# Fitting a nanobody to a STAS-like domain

How do you grip a surface where acidic side chains sit right beside oily ones? Carboxylates need water or polar partners, while their hydrophobic neighbors favor being covered. That is the problem at this site on a STAS-like domain-containing protein from Pseudomonas.

Target: MNAMTIYVAKDFTRMPCVRNREDGKNSGEEFRDEILLPALRTNDQVVVDLDGVLSLGSSFLEEAFGGLVRKGYFTAKELGAKLVLKFQLASYVEETWGYIKIARKES

Starting nanobody (VHH): QVQLQESGGGLVQAGGSLRLSCAVSGITSNDYTLYWYRQAPGKQRELVAIITSRGGIAYADSAKGRFTISRDNTKNTVYLQMDNLKPEDTAVYYCNALVRKVHYWGQGTQVTVSS

This is the structural model for those sequences.
């Protein structure tokens, strides 16, 4: 069983608040495309650890995680089997899974 | 033409160290994300480490604390420092670069860790 833990605050940004590359640095789009997607494609489990962030934006979360489904990379069911979200405030974890479950693949 | 060349593999005793290099050519920009993968015989290819153009880093759990990815933009080269090597680290190691949505692969370098 292969696993990867991504420490967002330590290894990416302490301010995950930006949606797309054109909106600013360290966006949800960048995180999804450059780190999260390669990790999910090659690991049985990916843990995304958000502890230690100074801010956590809904736009970042929807783009990074809902965007996996919207772009057709994974289904919500596949992500339920592979992805673990870790954060001290469970409401943000629940919000993020909400984005994953409500997302529909774009044409 | 973007080309990747790995080097630095070889045979090492358990507990030893190796430094792998991935030289990126065919572009003048440092705007790419680089990945180290490895594949042991009979196993699926495993992502080991990531370094983004802006210095974001991630490691596989099996590599955390023992491996260090870094980049030298003046040489357009990315390194994987591997310390405290174990026999289970034996694999062909590949670098992969993501340049403007296209992934490019090196040919791989063998790392063999004897017990």

Every structure here, and every verdict on binding, comes from computation rather than experiment. Numbering runs sequentially along each chain, without an antibody scheme. Replacements are always in the binder, and each variant is built on and compared with the reference, the best design so far.

## CDR loops and the target's helical face

Binder Y32 in CDR1 and V102 in CDR3 have no lasting contact with the target. Does predicted binding get worse or better with Y32W and V102E?

Result: Better, most likely, and this becomes the reference. Neither new residue makes a steady contact either, so the contacts don't explain the gain.

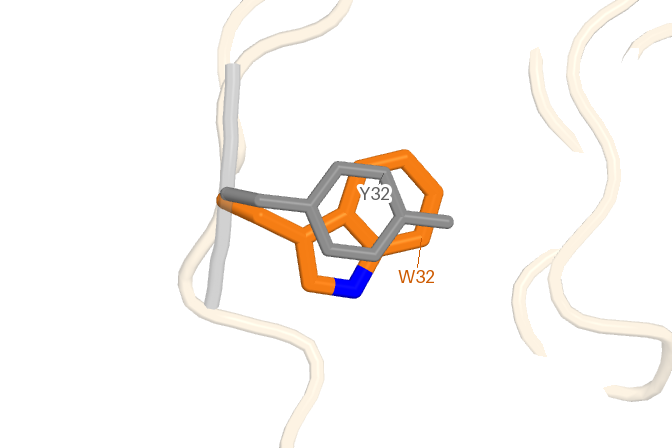
Y32W, with the old side chain gray and the new one orange; target residues, blue in other close-ups, are too distant to appear. The close-ups each come from a single predicted structure, whose polar contacts are dashed; the description keeps to bonds found in a majority of the models.

In CDR2, I50 rests on target I35, while R54 lies against target K25, salt-bridges to E30 and sits near the like-charged R21. True or false: I50K with R54N strengthens modelled binding.

Result: False; predicted binding is far weaker. No reliable pose emerges. Burying a lysine against isoleucine is a plausible cost, though the two replacements can't be separated.

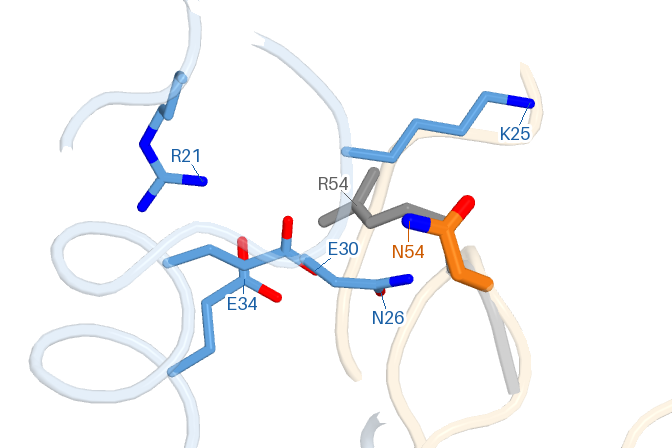
R54N laid onto the earlier pose, near target R21, K25, N26, E30 and E34.

CDR1's Y35 hydrogen-bonds to the backbone of target E34 and covers P38. Would Y35N, together with I50V over target I35, be predicted to bind more weakly or more strongly than the reference?

Result: Much more weakly, most likely. The model cannot place this binder with confidence. Shortening both side chains may leave too little hydrophobic contact.

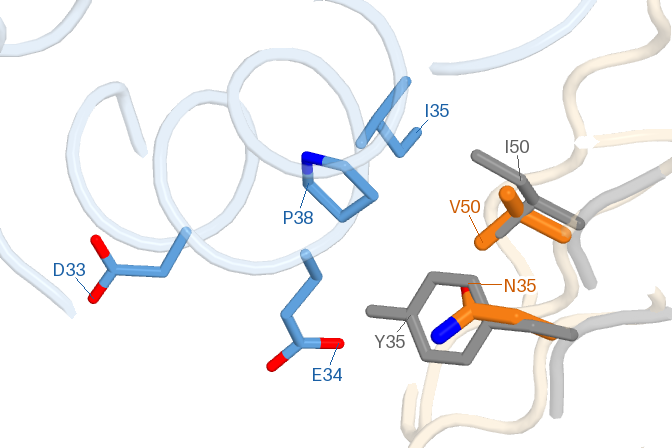
Y35N and I50V beside target D33, E34, I35 and P38.

## CDR2 and its neighbors

Binder I57 leans on target D11, and their backbones share a hydrogen bond. Y59 only grazes target M4 and T5. True or false: I57S with Y59F is expected to favor binding.

Result: False; the pair is predicted to disfavor it. F59 remains peripheral. S57 keeps the backbone bond but loses the side-chain packing, which may be the cost.

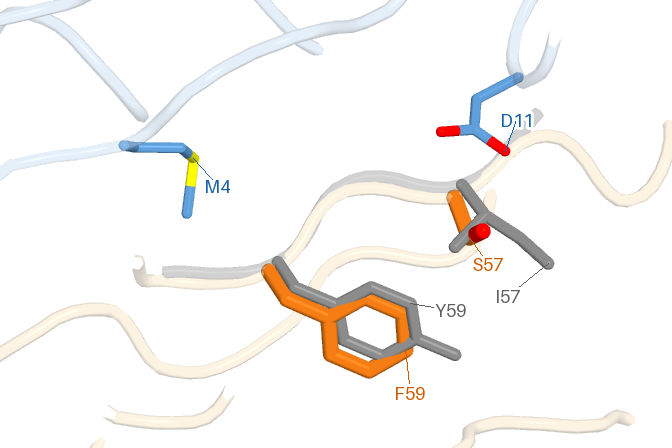
I57S and Y59F with target M4 and D11.

R54 pairs with target E30, and neighboring G56 just brushes target D11. Do R54L and G56K improve or worsen computed binding?

Result: They worsen it in the model. K56 reaches target F12 and hydrogen-bonds to its backbone and to N26. L54 still touches target K25 but gives E30 no polar partner, perhaps outweighing those gains.

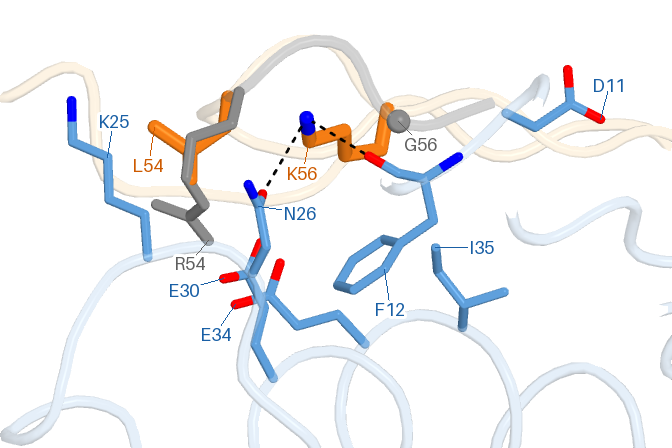
R54L and G56K among target F12, K25, N26 and E30.

Y35 holds target E34 and P38, and I57 lies against target D11. Is a variant with Y35R and I57A a better or worse candidate to order?

Result: Worse; predicted binding drops sharply. R35 touches target P38 but loses the bond to E34, while A57 retains only its backbone bond. Framework L47 also leaves target P38. Either replacement could be responsible.

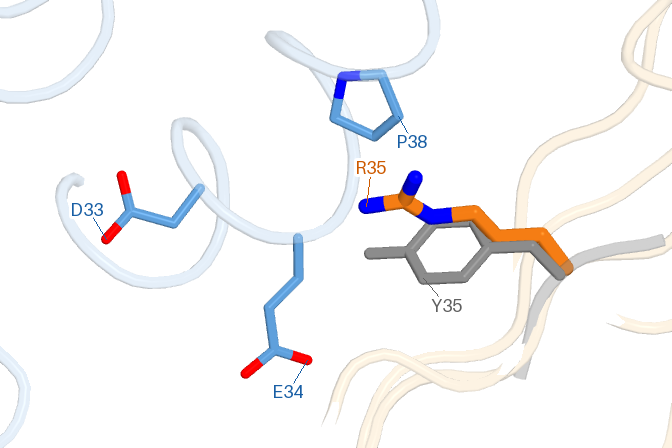
Y35R near target D33, E34 and P38.

At the same two positions, with the same contacts at stake, does predicted binding get worse or better with Y35P and I57V?

Result: Far worse, most likely, with no trustworthy pose. Proline lacks tyrosine's hydroxyl and may distort the binder's backbone, though valine's share is unknown.

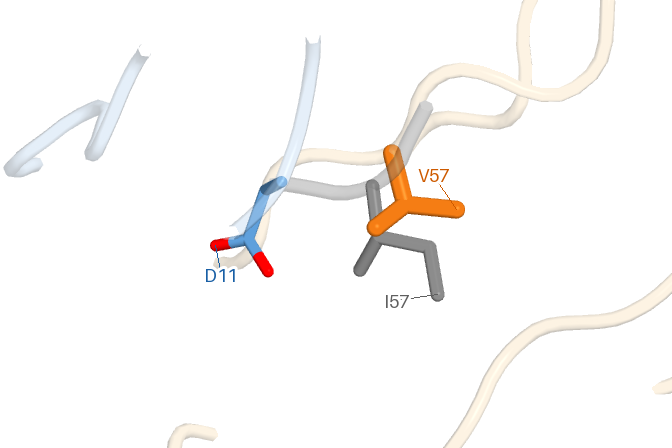
I57V beside target D11.

R54 sits between attraction to target E30 and repulsion from R21, while Y59 skims target M4 and T5. True or false: R54S with Y59H strengthens modelled binding.

Result: True, predicted binding improves, and both replacements join the reference. S54 hydrogen-bonds to target N26 and E30, and H59 stays marginal. Binder T52 gains a bond to target E30, and S53 one to E34. A small, neutral residue may let the loop settle closer, although this pair doesn't isolate serine's effect.

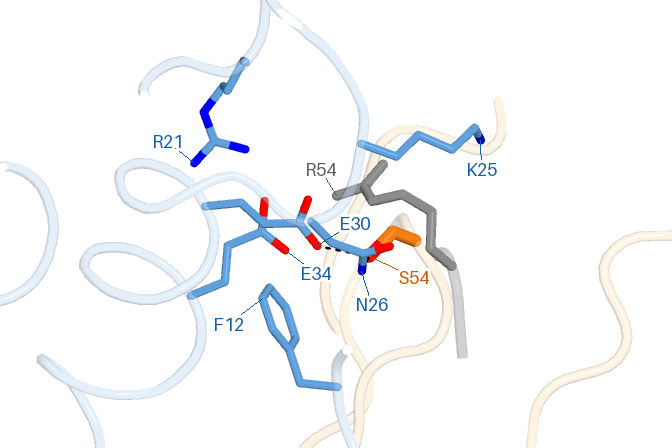
R54S among target R21, K25, N26, E30 and E34.

## Around target E30 and E34

Binder T52 now hydrogen-bonds to target E30 and nestles against E34 and I35. Would the T52Y variant be expected to bind more weakly or more strongly?

Result: Far more weakly, by prediction. No convincing complex forms. The ring is probably too large for the space threonine fills.

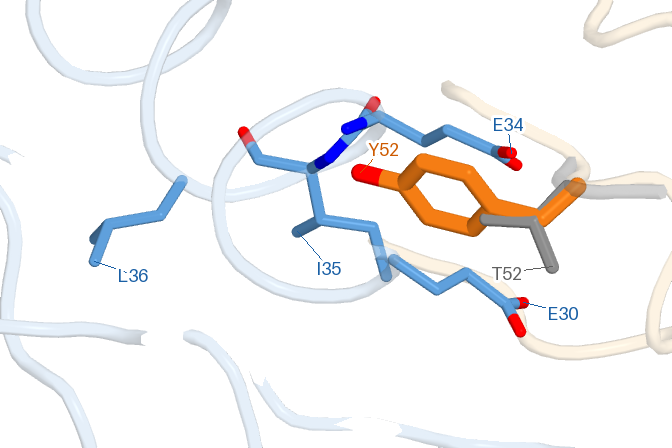
T52Y laid onto the earlier pose, with target E30, E34, I35 and L36.

CDR1's T33 touches target E34 and hydrogen-bonds to it. True or false: relative to the reference, T33S is predicted to favor binding.

Result: True in the model, so S33 is carried forward. It still touches target E34, and binder I50 gains contact with target M4. Yet the hydrogen bond at position 33 disappears, as does S54's bond to target N26. Dropping a methyl may ease the fit, but the contacts give no clear explanation.

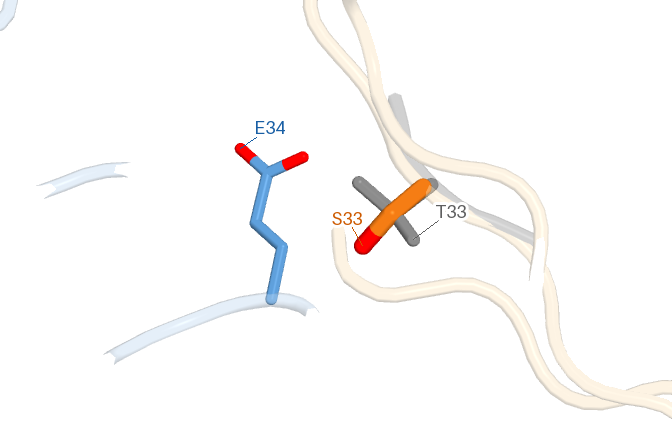
T33S beside target E34.

T52 still offers its hydroxyl to target E30 while touching E34 and I35. Does T52L improve or worsen computed binding?

Result: It worsens predicted binding greatly. L52 touches target F12, E30, E34 and I35 but cannot hydrogen-bond to E30. Together with T52Y, this suggests that the position needs something small and polar.

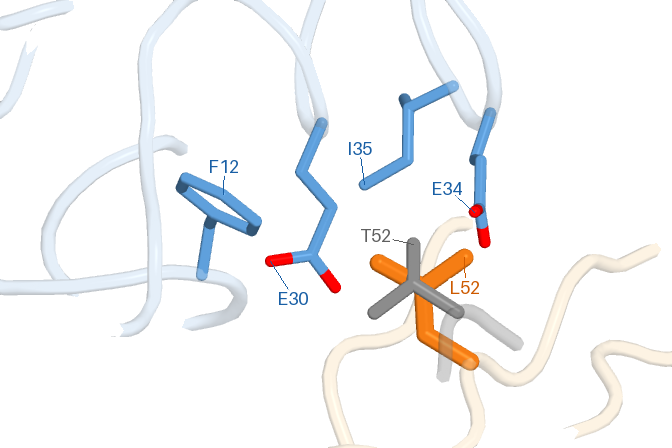
T52L among target F12, E30, E34 and I35.

Y35 bonds to the backbone of target E34 and covers both it and P38, while H59 hardly reaches target M4 and T5. Would Y35N with H59F be a better or worse choice?

Result: Neither; it is predicted to be about the same, and the reference stays. Both new residues make only glancing contact. Binder I50 extends to target P38 and S54 bonds to the backbone of target N26, possibly compensating. Tyrosine therefore looks dispensable in this setting.

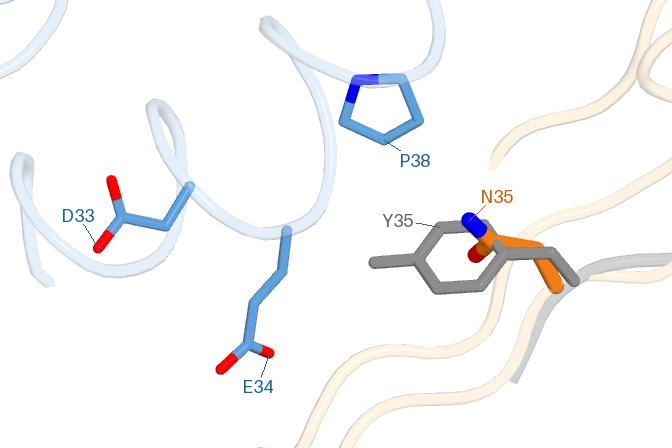
Y35N near target D33, E34 and P38.

S33 rests against target E34, and T52 bonds to target E30. Does predicted binding get worse or better with S33R and T52H?

Result: Much worse, most likely. R33 forms salt bridges to both glutamates, but H52 has no stable contact, the pose shifts and binder S53 loses its bonds to target E34. The new charge pairs apparently cannot make up for a displaced CDR2.

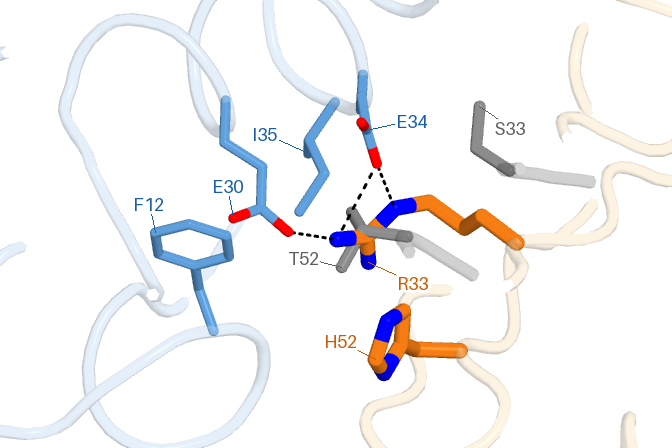
S33R and T52H with target F12, E30, E34 and I35.

Y35 hydrogen-bonds to the backbone of target E34, and S54 to target E30. True or false: Y35L with S54L strengthens modelled binding.

Result: False; computed binding gets far weaker. L35 touches target P38 and L54 touches K25 and E30, but both hydrogen bonds vanish. As with R54L, leucine beside a carboxylate is a likely contributor.

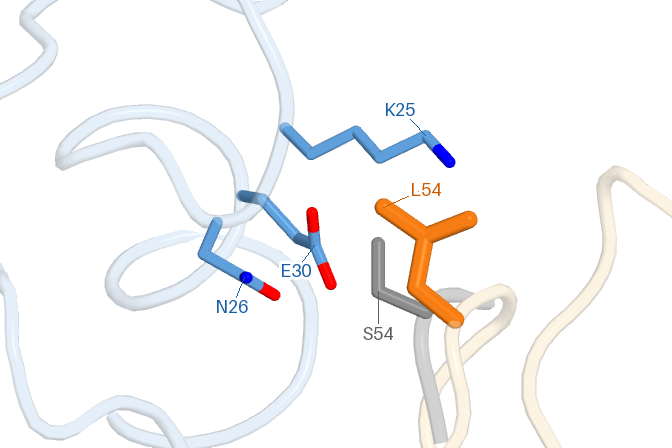
S54L near target K25, N26 and E30.

## The patch at target M4 and I35

CDR2's A58 lightly brushes target M4 and I6, as CDR3's L98 does target D33. Would the variant with A58I and L98T be predicted to bind more weakly or more strongly?

Result: More weakly, most likely. T98 has no steady contact. I58 presses on target M4 and I35 while binder I50 loses M4, so the larger side chain may crowd its neighbor.

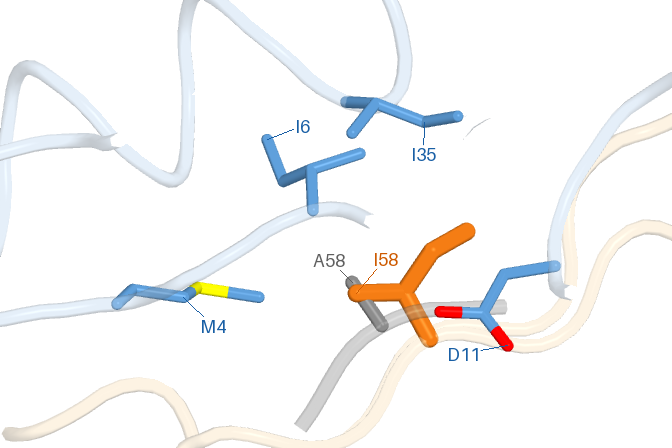
A58I among target M4, I6, D11 and I35.

I50 covers target M4 and I35, with A58 at the margin. True or false: I50V with A58L is expected to favor binding.

Result: False; it is predicted to disfavor binding strongly. L58 meets target M4 and I6, but V50 loses both hydrophobic partners, and framework D61 loses its backbone bond to target A3. I50V now appears in two steep declines whereas Y35N was tolerated once, which casts suspicion on valine without isolating it.

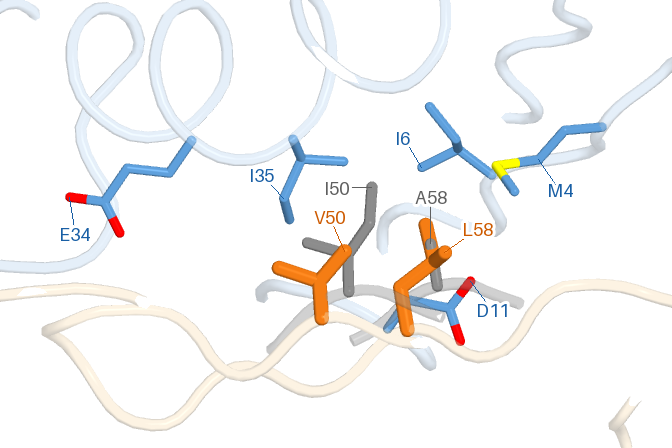
A58L and I50V with target M4, I6, E34 and I35.

## What this surface asks for

The best design carries Y32W, T33S, R54S, Y59H and V102E. It has a confidently modelled interface and is predicted to bind far better than the start.

Final nanobody: QVQLQESGGGLVQAGGSLRLSCAVSGITSNDWSLYWYRQAPGKQRELVAIITSSGGIAHADSAKGRFTISRDNTKNTVYLQMDNLKPEDTAVYYCNALVRKEHYWGQGTQVTVSS

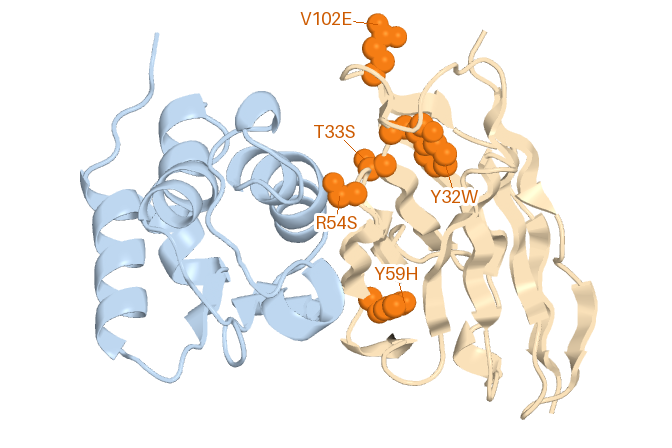
The final complex, target pale blue and binder pale orange, with changed side chains as orange spheres.

The predictions favor small hydroxyl residues facing target E30 and E34: binder S33, T52, S53 and S54. They also favor hydrophobic cover for target M4, I35 and P38, supplied by binder L47, I50 and Y35, although asparagine can stand in at 35 in one setting.

Binder I57 and D61 make backbone bonds to target D11 and A3, and K64 bonds to target Y7. D61 and K64 were never varied, while every variant that shortened I57 fared worse.

The clearest thing to avoid is bulk at binder position 52. Evidence from paired replacements also argues against leucine at 54, larger residues at 58, and valine or lysine at 50. In these models, added contacts seldom pay when they disturb the fit of CDR2.